# A minibinder for a JAB-like toxin domain

The target, from the JAB-like toxin 1 domain-containing protein of Bacteroides acidifaciens: VDPMAEKYYEITPYGYCLNNPIRKIDPTGMVSRDFRIDTNGNIRPIGQSDDKPDRLIGTNQSTDKDESIIVNDKTILPALAGKSNIENRAAPLEGKIVRKVSKGKYSIEVIPTMRQGHAATTRSKADAKNIFIFASKTSNVEWSLSHYKNGNSVVGTLHENSQAPQFSVLGEGYELENQVYDAHSHTGTNPNVDFVPSTPDINAARCLIKVSPNAKVEIYAPWKPGNQWIKLNSYAK

The starting minibinder: MLADADAENQQFTLTEDGVEVLVRVRRKAPNVFKGTVDANQDLSDAELDEVIEAIGQFLVYADAMGVELDPDDD

The two are predicted to dock like this:
């Protein structure tokens, strides 16, 4: 406490109190920090902030003004700003070969795309949700927010405008049957596209509900008039 | 339209306007997959594009379900 300082309890040769070598940096080696999110969803540290929680700063895509949120769990923003830590197979295909075998019968070979992204796991549902909402409004990429039976929440992105990550790739404890909440964002303003579920959204919700029947599934569309949360459960019946 | 995805049996169906399609998906190589398509009629180019997209979506769901697809037929 002063522990690190109190370890140097005596006065002797360094009566200037080496017992309290005062450090300007958090004794754990972590410094309170400002981070910035860009329109591609990339988060980067941009400064230091003494005695304050981490702060995420970004430009609201509707107002073109800078906004910020406070993030209390200090592990989240470093995870999102670090090296890529998740990889998903994406629906867009790198290659395909189609061959007709006979009437109505085909053989189709495909090579799916692999996408890398960022995810942060936290015990703070509030921090995860606040980042999800903020990132959805300050970037042009889709974000995901999930809650699990083990008490963890996950927030992340693949940095894609048409696909959000799925977090089962995190392994033990993140299986679909352990997921009690899922949301992803839609980034645009086209009411026929961005304010409604797509067929893939509906199919993903059906898969989750099949193995986690009480899971709540939503789409967050920040630019939708009225209610910005679309309950996907009613579409997935 | 992915009407009924079955990750455990590694197949799905699509149904639209009387067109019925069953697709079974198998692994040809670590990131190469094969869809065997059985439809009740010949498919237009647009309908084939829908099937191809649905295969991509199915692979994402199989990953989410933790299912490793079986090898392609010998």

The site combined an exposed target strand, Y106 to V110, with a helical surface bearing L176, N203, C207 and K210. The binder's fourth strand paired with the target strand, its helix lay across the site, and its first strand reached N203. Below, residues numbered up to 74 are the binder's, and higher numbers are the target's. All structures and binding effects came from computation rather than experiment.

## The helix and its neighbouring strands

The first design combined V51→D and M65→R, and came out ahead in the prediction. Position 51 only grazed target I108 with either residue. M65 had packed on target L176, whereas arginine lay loosely beside L176 and V211. Elsewhere, the binder's A5 backbone gained a hydrogen bond to K210. Neither mutation could be credited alone, and both entered the parent sequence.

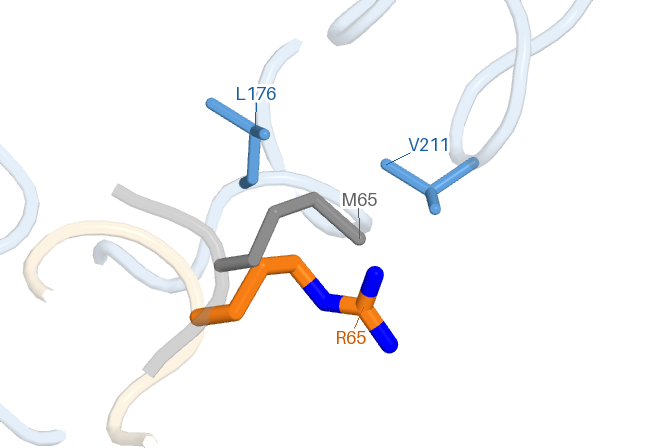
M65→R near target L176 and V211, with the old side chain gray, the new one orange and target residues blue. Dashes in these pictures mark polar contacts in a single prediction; only those that persist from model to model count as bonds in the text.

L2→F, D38→E and Y61→R together gave a predicted loss. L2 had touched target N203 and Y61 had packed on L176 and C207, but neither replacement held a steady contact. Glutamate at 38 kept the charge of aspartate yet lost the salt bridge to target K105. Any of these losses could have contributed, and the parent sequence stayed.

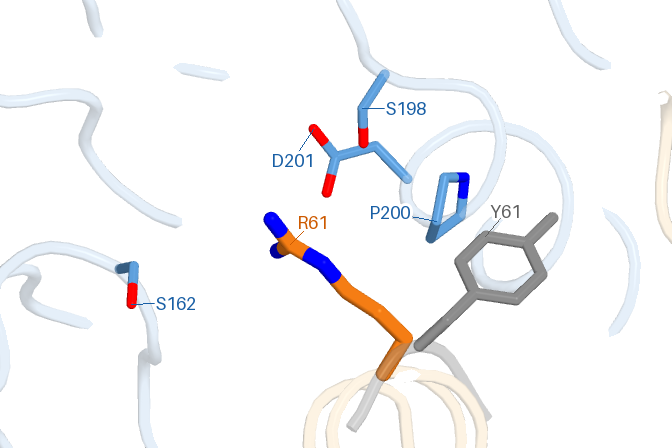
Y61→R near target S162, S198, P200 and D201, with the old binder laid onto the new pose.

On its own, Y61→F was predicted to diminish binding. The ring still packed on target C207 but no longer on L176. The two residues differ only by a hydroxyl, which suggested that tyrosine's extra reach or polarity helped it span this patch.

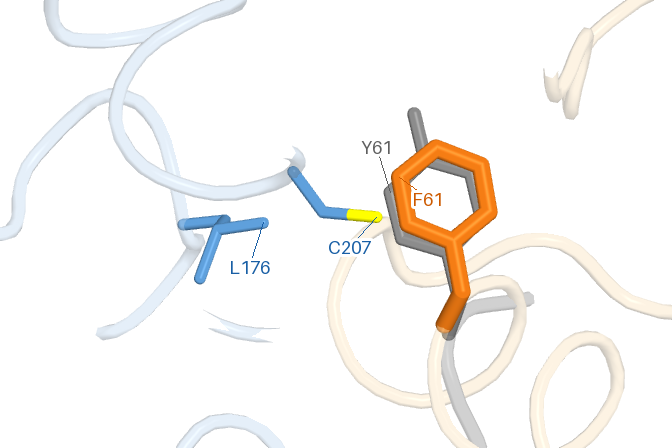
Y61→F beside target L176 and C207.

With L43→F and A64→L, the design came out behind in the prediction. F43 preserved the backbone hydrogen bond to target Y106 but lost the packing against it. L64 met Q166 instead of L176, and the binder's first strand lost its bonds to N203 and K210. Larger hydrophobic side chains may have fitted poorly at one or both positions.

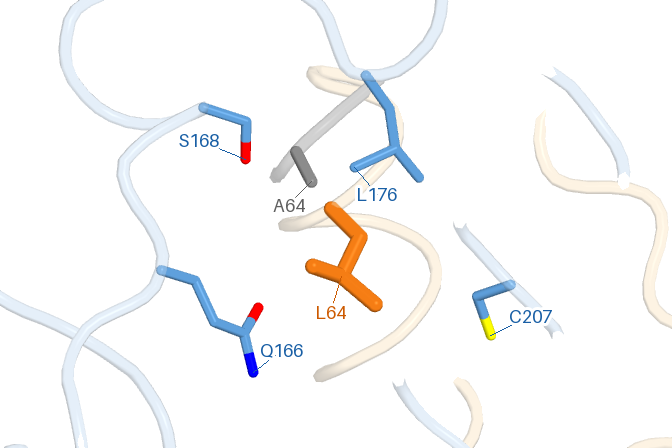
A64→L among target Q166, S168, L176 and C207.

G35→F made the binder less likely to bind, by the model. The backbone bond to target I108 survived, and the ring added packing on V110. However, binder L2, A39 and L48 lost contacts with N203, G104 and V98, respectively. A bulky group in the middle of the paired strand probably shifted the rest of the binder.

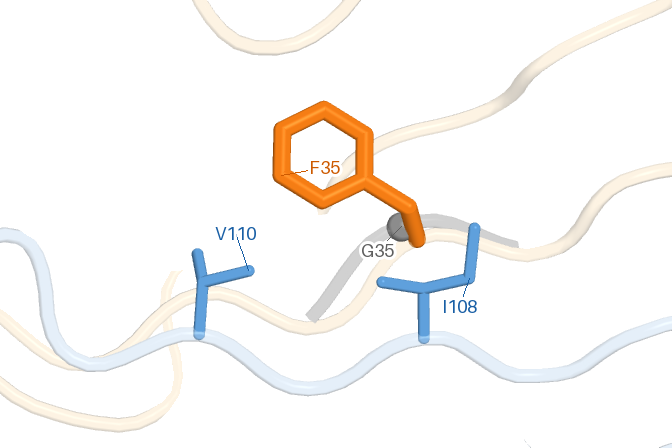
G35→F beside target I108 and V110.

The combination K28→H, K34→Q and L48→M left the prediction about level. Histidine gave up the salt bridge to target E109, glutamine gained a hydrogen bond to S107, and methionine added I108 to leucine's packing on V98 and Y106. These changes may have offset one another, and none was kept.

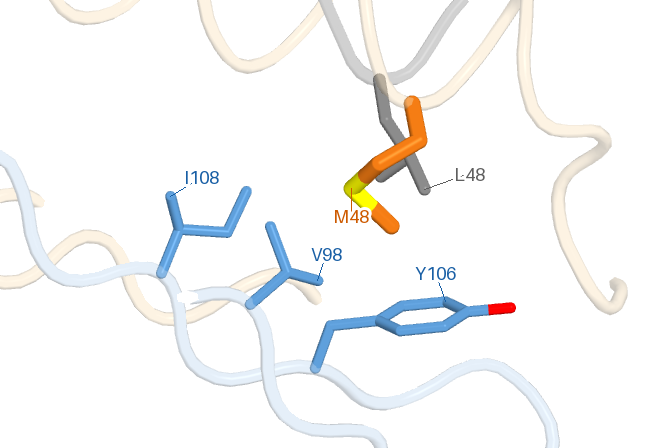
L48→M against target V98, Y106 and I108.

A predicted loss followed D38→S and A39→E. Serine could not replace the salt bridge to target K105, and E39 lost alanine's backbone bond and packing with G104. Nearby, binder D42 lost its salt bridge to K100, so this end of the strand pairing appeared to have loosened.

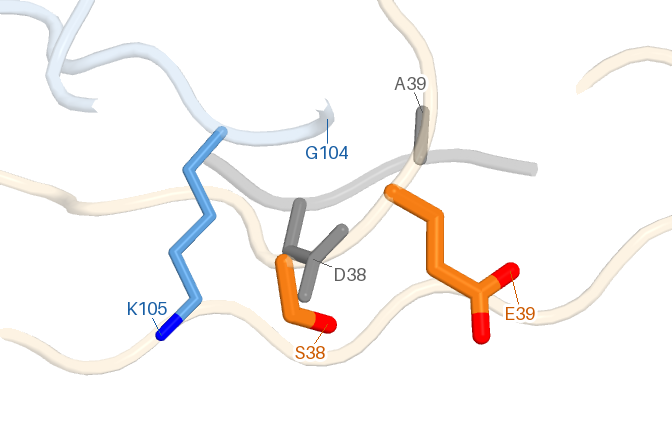
D38→S and A39→E near target G104 and K105, with the old binder laid onto the new pose.

D63→M with A64→Q came out behind in the prediction. Q64 made hydrogen bonds to target Q166 and the L176 backbone, but M63 exchanged a salt bridge with R89 for packing on V169. Binder L59 also left R89. The new contacts plausibly failed to repay the loss of that arginine's partners.

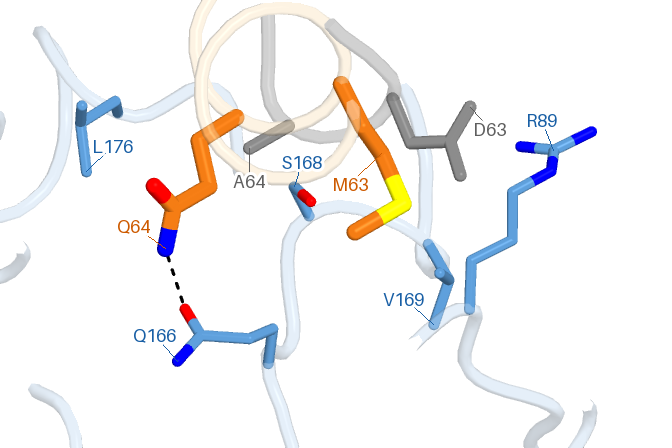
D63→M and A64→Q among target R89, Q166, S168, V169 and L176.

I52→M and A64→S produced essentially no predicted change, and the parent sequence was retained. Methionine kept isoleucine's packing on target K96 and I108 but lost L93. Serine packed on L176 as alanine had. Set beside the leucine and glutamine designs, this hinted that position 64 suited a small residue.

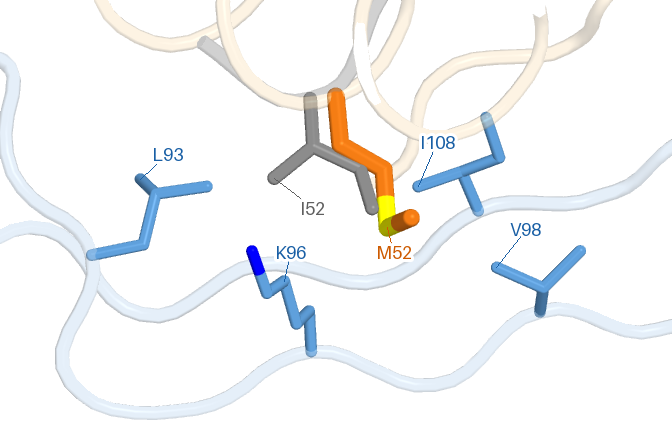
I52→M among target L93, K96, V98 and I108.

## The paired strand near target P112

V32→P and F33→M brought a large predicted loss, and the model could no longer place the binder reliably. V32 had packed on target I111, while F33 had packed on R89 and P112 and bonded to the V110 backbone. Proline lacks an amide hydrogen and tends to distort strands, and methionine lacks a flat ring. Either could have undermined the pairing.

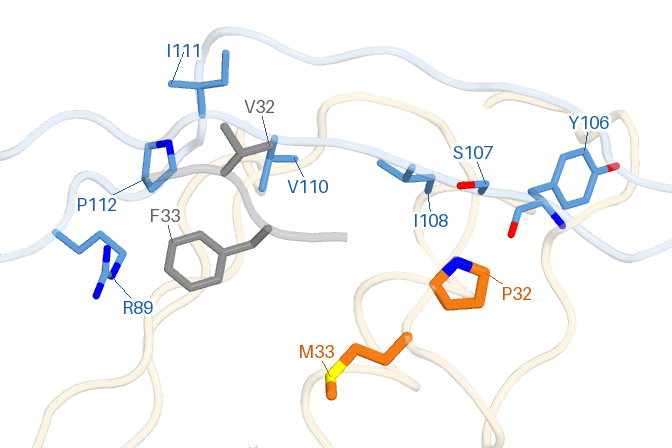
V32→P and F33→M near target R89, V110, I111 and P112, with the variant laid onto the earlier design's pose.

A design carrying N31→W, V37→M and D38→F fell far behind in the prediction. No dependable complex emerged. N31 had only brushed the target around P112, but V37 had bonded to the Y106 backbone and packed on Y106 and I108, and D38 had paired with K105. Losing a strand-favoring valine and a charge pair while adding bulk was a possible cause.

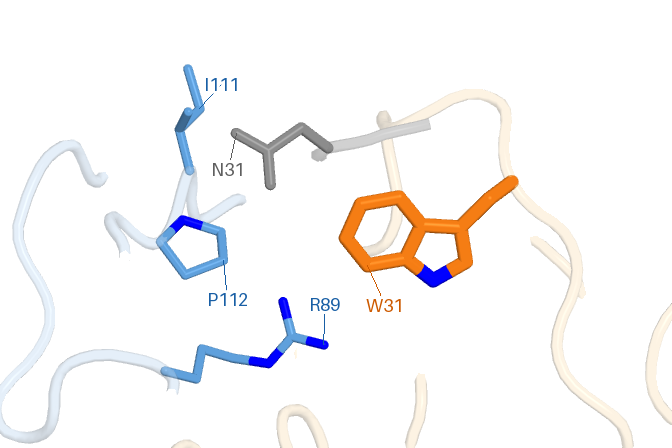
N31→W near target R89, I111 and P112, with the variant laid onto the earlier design's pose.

F33→K with E53→F was much less likely to bind, by the model. Its position on the target was uncertain. Lysine would have put a positive charge where the ring had rested against target R89, and E53 had packed on P92. Both replacements of F33 thus accompanied large predicted losses, implicating the ring, although neither was tested alone.

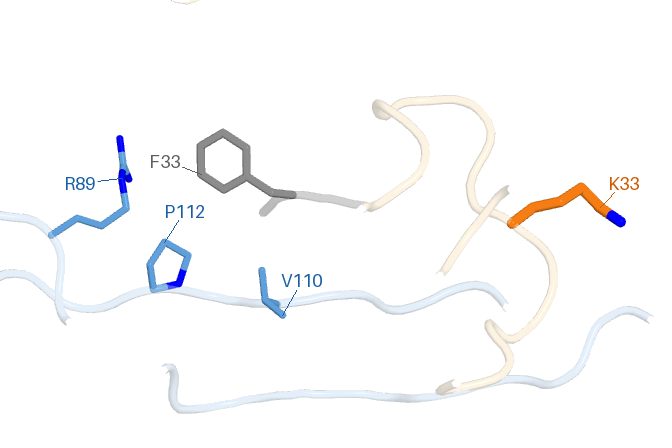
F33→K near target R89, V110 and P112, with the variant laid onto the earlier design's pose.

## The helix end and the flanking contacts

The single mutation V60→N was predicted to boost binding. Valine had merely packed on target R89, whereas asparagine hydrogen-bonded to it and touched Q166. An amide probably suited these polar neighbours better than a hydrocarbon did. This design became the parent sequence.

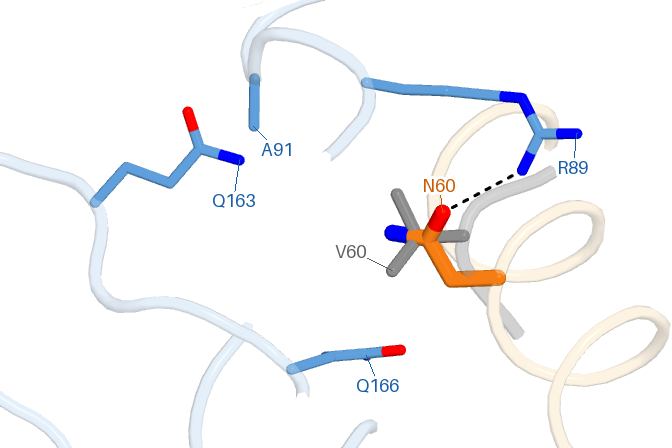
V60→N among target R89, A91, Q163 and Q166.

Restoring methionine with R65→M gave a predicted loss, so arginine stayed. Both residues packed on target V211, and the contact that disappeared was between binder N60 and Q166. This isolated a preference for arginine that the contacts explained poorly. Attraction to nearby target E177 was one possibility, though no salt bridge appeared.

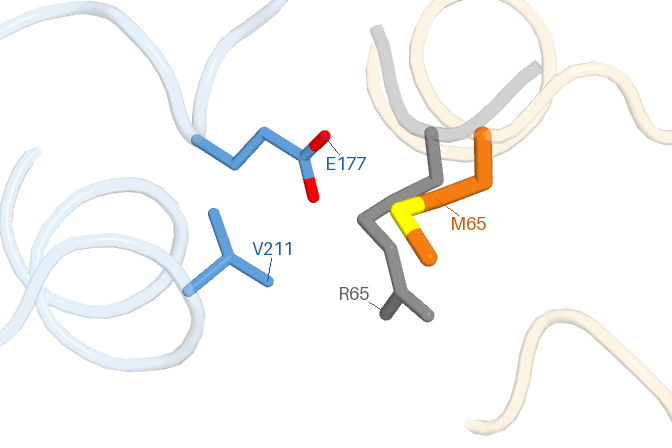
R65→M near target E177 and V211.

With A3→L, D51→F and R65→K, predicted binding hardly moved. L3 packed on target N203 and made backbone bonds to N203 and R206. F51 packed on I108, and K65 kept the contact with V211. Binder L2 and L48 lost packing on N203 and V98, perhaps cancelling the additions. None of these mutations was carried forward.

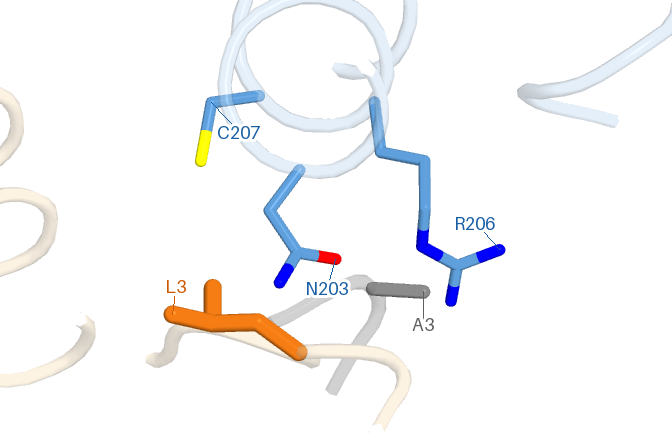
A3→L beside target N203, R206 and C207.

A5→M, K34→R and D51→V together yielded a predicted gain. M5 kept the backbone bond to target K210 and added packing on C207, a suitable partner for a flexible, nonpolar side chain. The backbones of binder M1 and A3 bonded to N203, and that of A3 also to R206. R34 and V51 made only glancing contacts, so a better-seated first strand was a reasonable but unproven explanation. All three mutations joined the parent sequence, returning position 51 to its original valine.

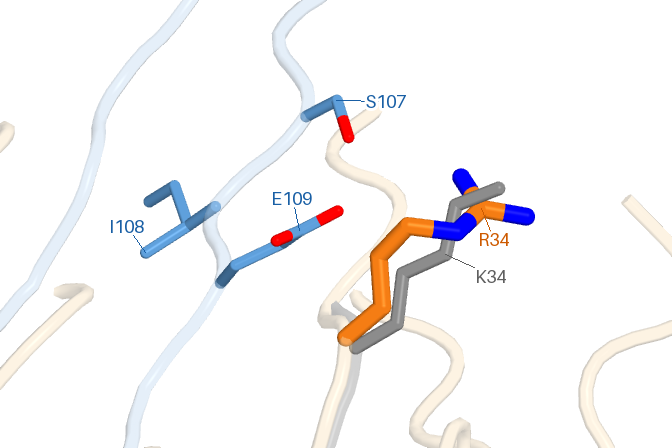
K34→R beside target S107, I108 and E109.

A39→K, Q41→R and N60→R were roughly neutral in the prediction and were not adopted. K39 preserved alanine's contacts with target G104, and R41 remained peripheral. N60 had only skimmed R89 and Q166 in this parent sequence, whereas arginine hydrogen-bonded to the R89 and A164 backbones. Against that, binder M1 lost its bond to N203, V37 left I108, and the salt bridge from D38 to K105 gave way to simple packing.

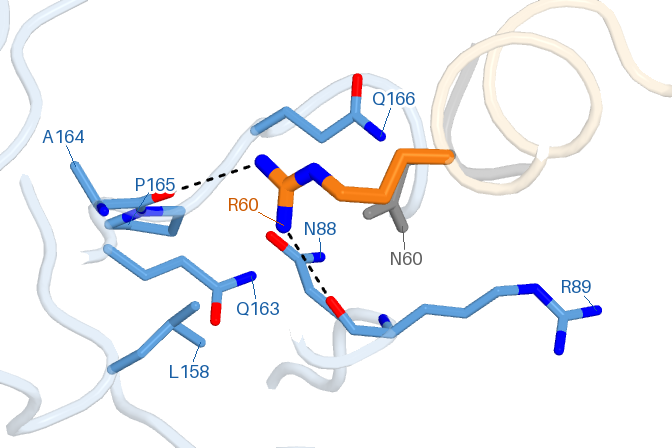
N60→R near target R89, Q163, A164 and Q166.

N31→E, A39→R and I52→L were predicted to diminish binding sharply. The model found no convincing placement. N31 had hydrogen-bonded to the target's P112 backbone, A39 had paired with G104, and I52 had packed among L93, K96 and I108. Because lysine at 39 and methionine at 52 had been tolerated in other designs, the cause remained unclear. Glutamate's inability to donate a side-chain hydrogen bond at 31 was one candidate.

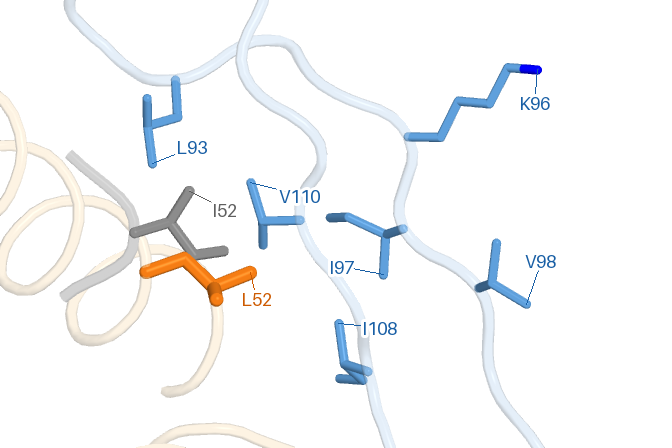
I52→L among target L93, K96, V98, I108 and V110, with the variant's side chain beside the old one.

## What the target wants from a binder

The best design differed from the start by A5→M, K34→R, V60→N and M65→R. It came out far ahead of the start in the prediction, with a confidently modelled interface.

Its sequence: MLADMDAENQQFTLTEDGVEVLVRVRRKAPNVFRGTVDANQDLSDAELDEVIEAIGQFLNYADARGVELDPDDD

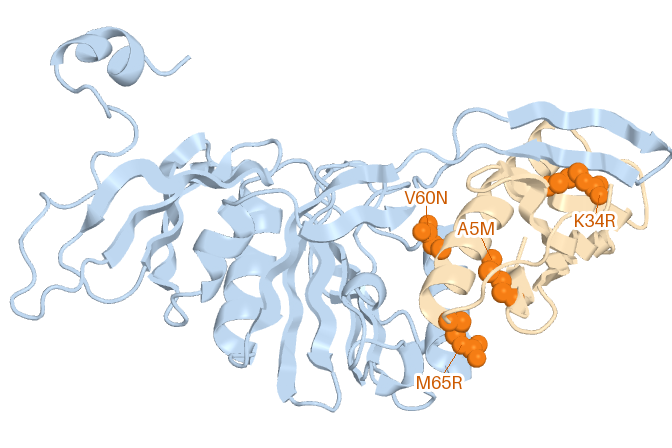
The final complex, with the target pale blue, the binder pale orange and side chains that differ from the start as orange spheres.

The predictions favored an intact strand pairing, with binder positions 33, 35, 37 and 39 bonded to the backbones of target V110, I108, Y106 and G104. Glycine was preferred to phenylalanine at 35. Combined mutations gave less direct support for an aromatic ring at 33, valine at 37 and asparagine at 31. Aliphatic residues at 43, 48, 52 and 55 covered the target's Y106, I108 and L93, while binder D38, D42 and D63 met the positive charges of K105, K100 and R89.

Toward the helical surface, the model favored tyrosine at 61 against target L176 and C207, a polar residue at 60, and arginine over methionine at 65. A small residue at 64 and methionine at 5 also appeared suitable, with the first strand's backbone bonded to N203, R206 and K210. Changes to avoid, by the same predictions, were added bulk at 35 or 64 and, more tentatively, proline in the paired strand or removal of F33, D38 or D63. New contacts at a mutated position often brought no predicted gain when established contacts were lost elsewhere.